Scientist: The starting design is a 93-residue minibinder against an addiction module component from Planctomycetaceae.

Target sequence: MSPETMSELNIQLTRKQQEMLLRGLRYVRSSIALDAQNWSEQLEEERHQKYSEIAELESLLNGAKIVEAAAI

Starting binder: SNSEEDAEELEDLIRIIESILQNPGMSGRLARLLLYAIIAFVARMLKRDKHADPEAVAQLAAIRAAANNKPDQPAEILRALKPFLEELRREAS

How does it sit?

Colleague: Every structure and outcome here is a computed prediction, with no binding measured. The binder's first helix lies against target Lys16, Gln17, Met20 and Leu21, and the following loop meets target Asn10 and Ile11. Its second helix covers the target surface around Gly24, Tyr27 and Leu57, with binder Arg29 forming a salt bridge to target Glu56. This is our template until a design ranks better and takes its place.

Scientist: What do the binder replacements Arg15Lys and Arg44Trp do?

Colleague: The design ranks about the same, so neither is kept. In the first helix, lysine only grazes target Gln17, as arginine does. In the second, tryptophan still rests on target Tyr27 and adds a hydrogen bond to it, with no net benefit for the pair.

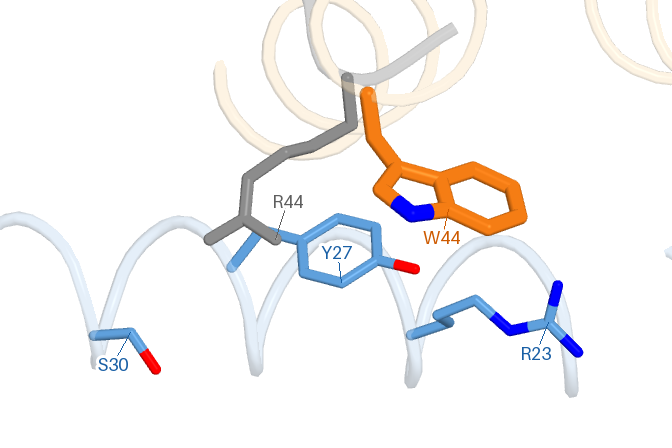
Arg44Trp beside target Arg23, Tyr27 and Ser30, with the old side chain gray, the new one orange and target residues blue. The close-ups each come from a single predicted structure, whose polar contacts are dashed; the description keeps to bonds found in a majority of the models.

Scientist: And Arg29Phe with Ile38Thr, both in the second helix?

Colleague: Predicted binding is far weaker, and the template stays. Arg29's salt bridge to target Glu56 is no longer possible, and Ile38, which skims target Leu21, becomes smaller and more polar. The new binder cannot be placed reliably, so its contacts offer no explanation.

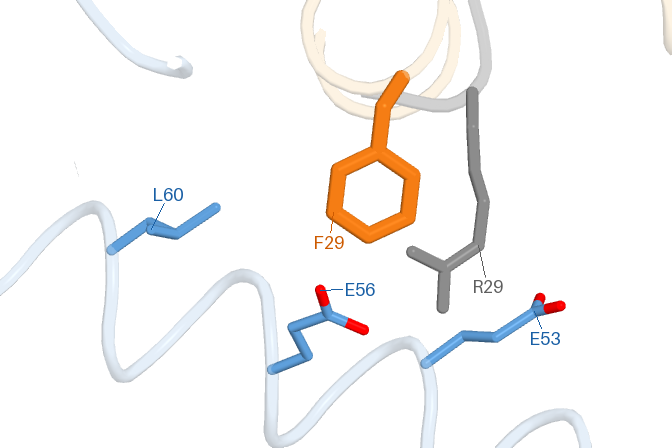
Arg29Phe laid onto the earlier design's pose, near target Glu53, Glu56 and Leu60.

Scientist: How about Phe41Trp and Arg44Phe?

Colleague: They leave the ranking essentially unchanged and are not kept. Like Phe41, Trp41 lies on target Met20 and Arg23, but it trades target Gly24 for Tyr27. Phe44 retains arginine's contact with that tyrosine. This end of the second helix seems to accept extra aromatic surface without rewarding it.

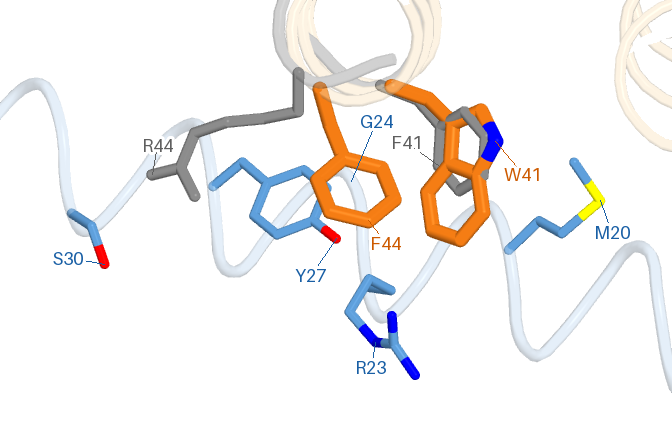
Phe41Trp and Arg44Phe with target Met20, Arg23, Gly24 and Tyr27.

Scientist: What happens with Arg29Pro and Arg44Gln?

Colleague: Predicted binding is similar, so the template stands. Pro29 gives up the salt bridge and makes no lasting target contact, while Gln44 still meets target Tyr27. The bridge therefore looks dispensable, and its loss alone is unlikely to explain the Phe29 design. Proline may be tolerated because it sits near the start of the helix.

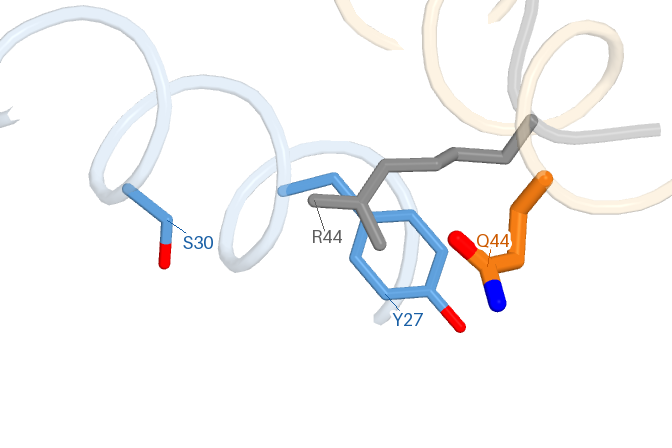
Arg44Gln next to target Tyr27 and Ser30.

Scientist: What about Asn23Gln in the loop and Leu30His in the second helix?

Colleague: This design ranks better and becomes the template. Gln23 keeps asparagine's hydrogen bond to the backbone of target Asn10, and lies against target Leu9 and Asn10 instead of Ile11. Where Leu30 touches target Glu8 and Leu60, His30 hydrogen-bonds to target Glu56 and rests on Leu57. Binder Leu33 also gains target Ile54. A polar ring plausibly suits this border between charged and nonpolar surface, though either replacement could be responsible.

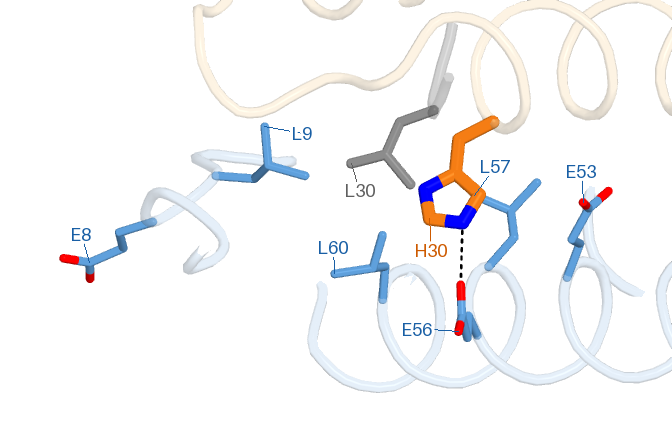
Leu30His among target Glu8, Leu9, Glu56, Leu57 and Leu60.

Scientist: On that template, what do Tyr36Leu and Ala37Thr do?

Colleague: They make little difference to predicted binding, and neither carries forward. Midway along the second helix, Leu36 settles against target Val28, which tyrosine only brushes. Thr37 occupies alanine's place over target Gly24 and Leu25, suggesting room for a modestly larger side chain.

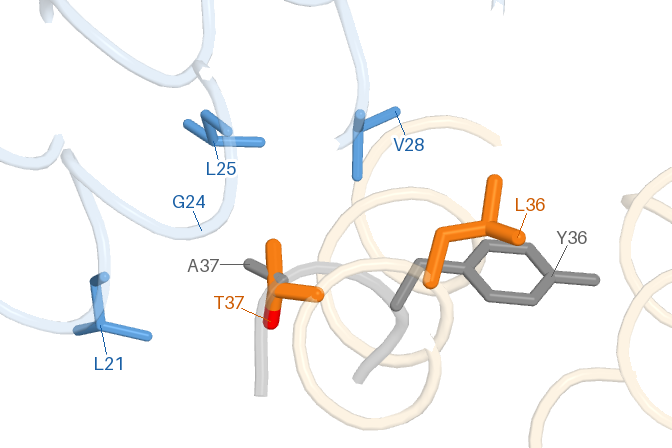
Ala37Thr and Tyr36Leu with target Leu21, Gly24, Leu25 and Val28.

Scientist: And Tyr36Ala with Ala37Phe?

Colleague: That design ranks far worse and is dropped. Ala36 has no stable target contact, while Phe37 reaches beyond target Gly24 and Leu25 to Leu21. Binder His30, Leu33 and Leu34 lose target Leu57, Ile54 and Leu21, respectively. Glycine lets helices approach closely, so a bulky ring opposite it may wedge them apart, although the effect of Ala36 is not separated.

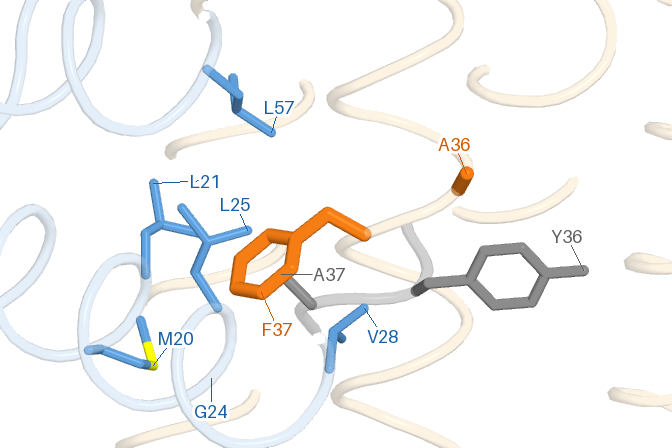
Ala37Phe and Tyr36Ala with target Leu21, Gly24, Leu25 and Val28.

Scientist: How do Leu13Pro and Arg29Lys fare?

Colleague: They are predicted to impair binding, so the template holds. Leu13 lies against target Gln17 and Leu21, whereas Pro13 meets target Met20, which binder Glu9 loses. Arg29 pairs with target Glu53 in this template; lysine keeps that contact without the salt bridge. Proline lacks a backbone amide hydrogen and may distort the middle of the first helix.

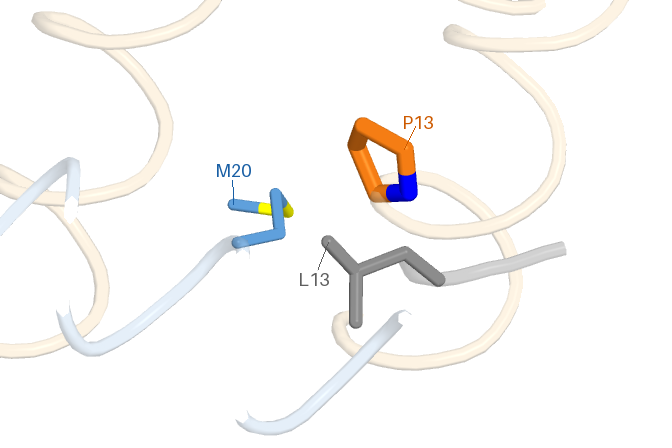
Leu13Pro near target Met20, with the old binder laid onto the new pose.

Scientist: What comes of Glu9Asp and Leu34Lys?

Colleague: Much weaker predicted binding, and both are discarded. The binder shifts on the target. Glu9's hydrogen bonds to target Thr14 and Gln17 disappear, and the shorter Asp9 forms a salt bridge with target Lys16. Lys34 takes leucine's place against target Leu21 and Leu57. A charge among those leucines is probably costly, but the lost hydrogen bonds may matter too.

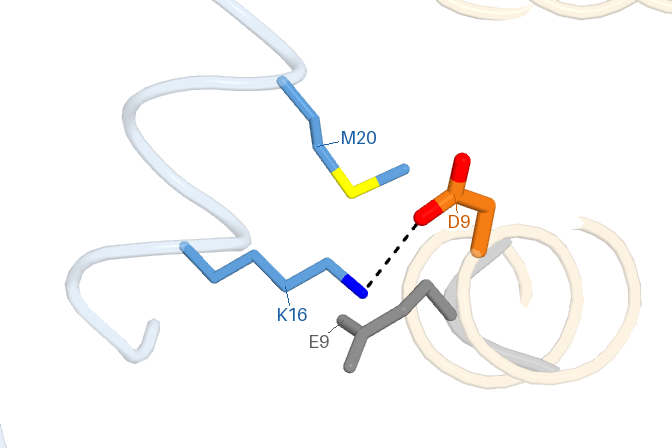
Glu9Asp near target Lys16 and Met20, with the old binder laid onto the new pose.

Scientist: What about Ala40His and Arg44Ala?

Colleague: The design ranks level with the template, which stays. Both second-helix positions touch target Tyr27 before and after, and His40 also reaches target Val28. Position 44 apparently needs neither arginine's length nor its charge.

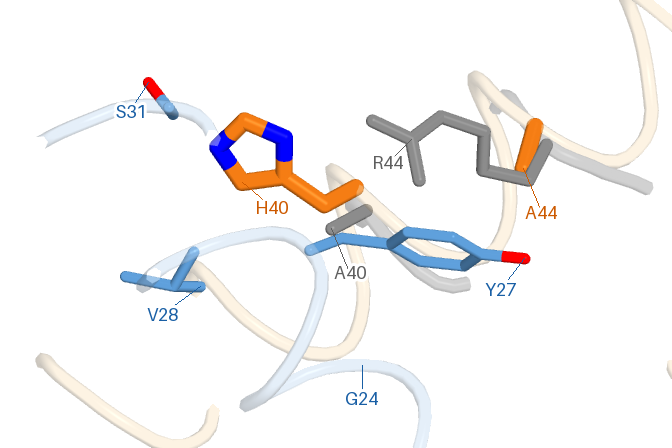
Ala40His and Arg44Ala with target Gly24, Tyr27, Val28 and Ser31.

Scientist: And Ile17Thr with Tyr36Arg?

Colleague: Predicted binding hardly moves, so neither is adopted. In the first helix, both isoleucine and threonine scarcely reach target Leu21. Arg36 makes fuller contact with target Val28 than tyrosine does, but brings its positive charge near target Lys50. Those effects may offset each other.

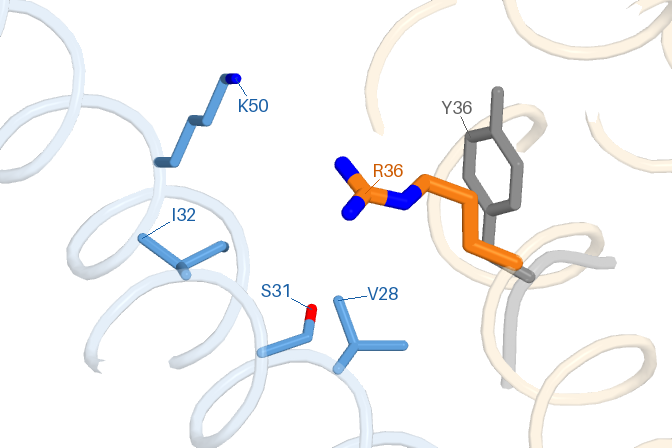
Tyr36Arg beside target Val28, Ser31, Ile32 and Lys50.

Scientist: What do Glu9Arg and Ile16Leu do in the first helix?

Colleague: The ranking is much the same, and the template is unchanged. Arg9 touches target Met20 but lacks glutamate's hydrogen bonds. Leu16 nestles against target Gln17 and Leu21, whereas isoleucine makes only glancing contacts. Either gains balance losses, or Glu9's bonds are not essential, which would point toward Lys34 as the problem in the Asp9 design.

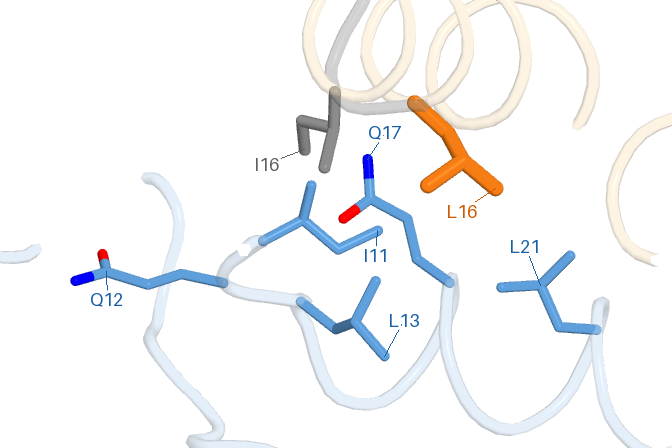
Ile16Leu among target Gln12, Leu13, Gln17 and Leu21.

Scientist: How about Leu10Glu with Arg44Trp?

Colleague: This design ranks worse and is set aside. Leu10, in the first helix, covers target Met20, but Glu10 finds no steady partner. Trp44 stays on target Tyr27. Since Arg44Trp is tolerated alongside Arg15Lys in the starting design, losing the nonpolar contact at position 10 is the likelier cause.

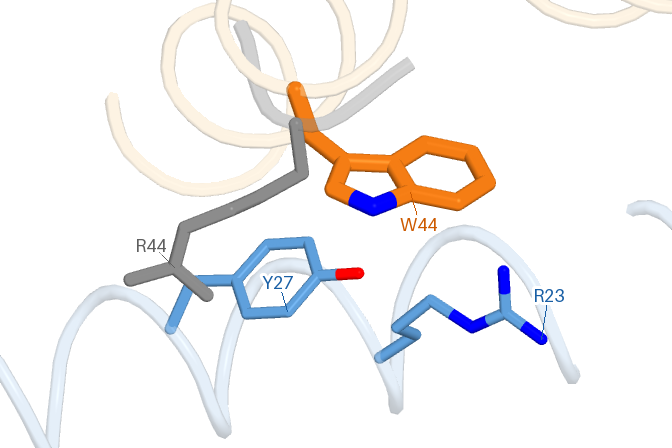
Arg44Trp beside target Arg23 and Tyr27.

Scientist: And Leu13Gln with Leu33Ile?

Colleague: Predicted binding is weaker, so both leucines stay. Gln13 leaves target Gln17 and Leu21 for Met20, as proline does. Ile33, branched closer to the backbone, keeps target Glu53 and Leu57 but loses Ile54. Both designs lacking binder Leu13 rank worse, suggesting that leucine suits the spot by target Leu21, though each carries another replacement.

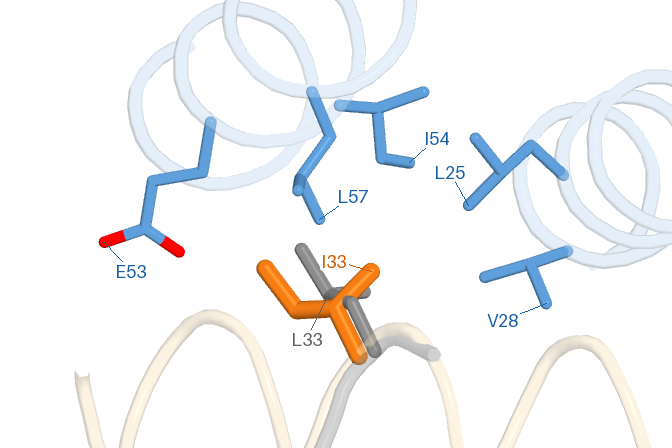
Leu33Ile with target Leu25, Glu53, Ile54 and Leu57.

Scientist: What happens with Ile16Asn and Tyr36Leu?

Colleague: The pair is predicted to improve binding, and this becomes the template. Ile16 only brushes target Gln12, Leu13 and Gln17, while Asn16 hydrogen-bonds to target Gln17 and the backbone of Gln12. Leu36, like tyrosine, hardly reaches target Val28 here. Binder Glu9 and Ile38 gain packing against target Gln17 and Leu21, respectively. An amide matching the target's polar groups is a plausible cause, but no design tests it alone.

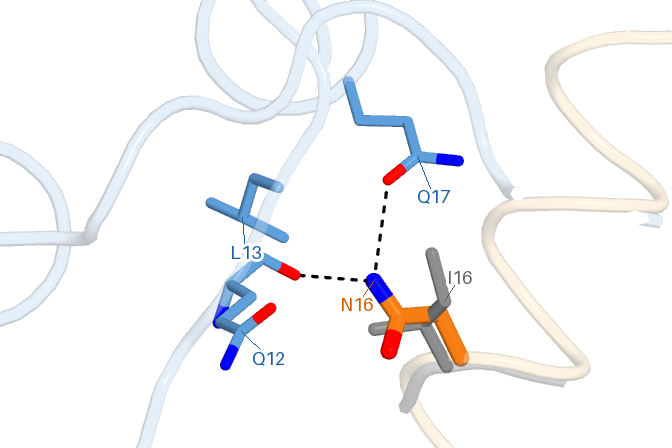
Ile16Asn next to target Gln12, Leu13 and Gln17.

Scientist: How do Gln23Glu and Leu34Phe fare?

Colleague: The design ranks worse, and the template is retained. Glu23 still lies against target Leu9 and Asn10 but loses the backbone hydrogen bond, perhaps because glutamate lacks glutamine's donor group. Phe34 keeps target Leu21 and Leu61 but loses Leu57, so the ring may fit less well. Binder Asn16 also loses its bond to target Gln12.

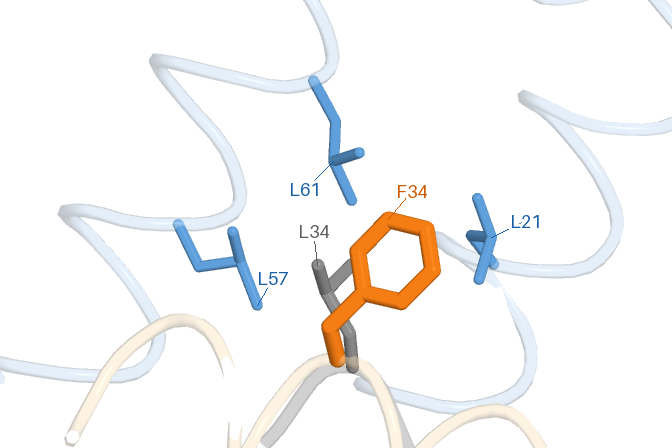
Leu34Phe among target Leu21, Leu57 and Leu61.

Scientist: Which design is best overall?

Colleague: The one carrying Ile16Asn, Asn23Gln, Leu30His and Tyr36Leu. It ranks far better than the start, and its interface is predicted with confidence.

Final binder: SNSEEDAEELEDLIRNIESILQQPGMSGRHARLLLLAIIAFVARMLKRDKHADPEAVAQLAAIRAAANNKPDQPAEILRALKPFLEELRREAS

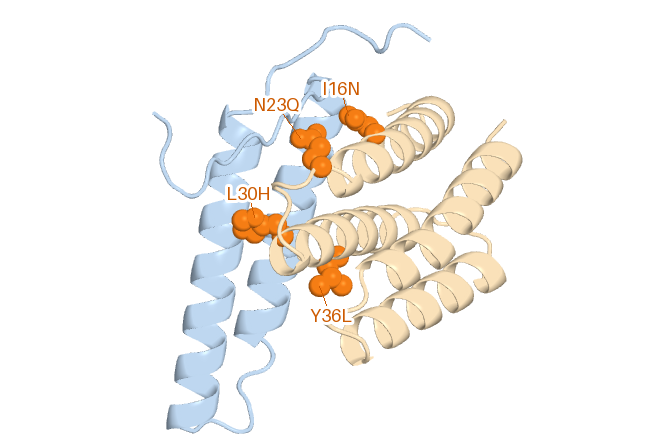
The final complex, with the target pale blue, the binder pale orange and side chains that differ from the start as orange spheres.

Scientist: So what does this target want from a binder?

Colleague: The predictions favor a nonpolar center: binder Leu10, Leu13 and Phe41 around target Met20 and Leu21, binder Leu33 and Leu34 against target Leu57, and a small residue at 37 over target Gly24. Around it they favor hydrogen-bonding side chains, with amides at 16 and 23 for the target's loop backbone and histidine at 30 for target Glu56. Binder Glu9 and Arg29 add polar contacts but appear replaceable, and positions 36, 40 and 44 accept varied side chains.

Because the replacements come in pairs, individual preferences remain inferences. With that caution, the predictions disfavor a bulky ring at 37, lysine or phenylalanine at 34, proline or glutamine at 13, glutamate at 10 or 23, and Phe29 combined with Thr38.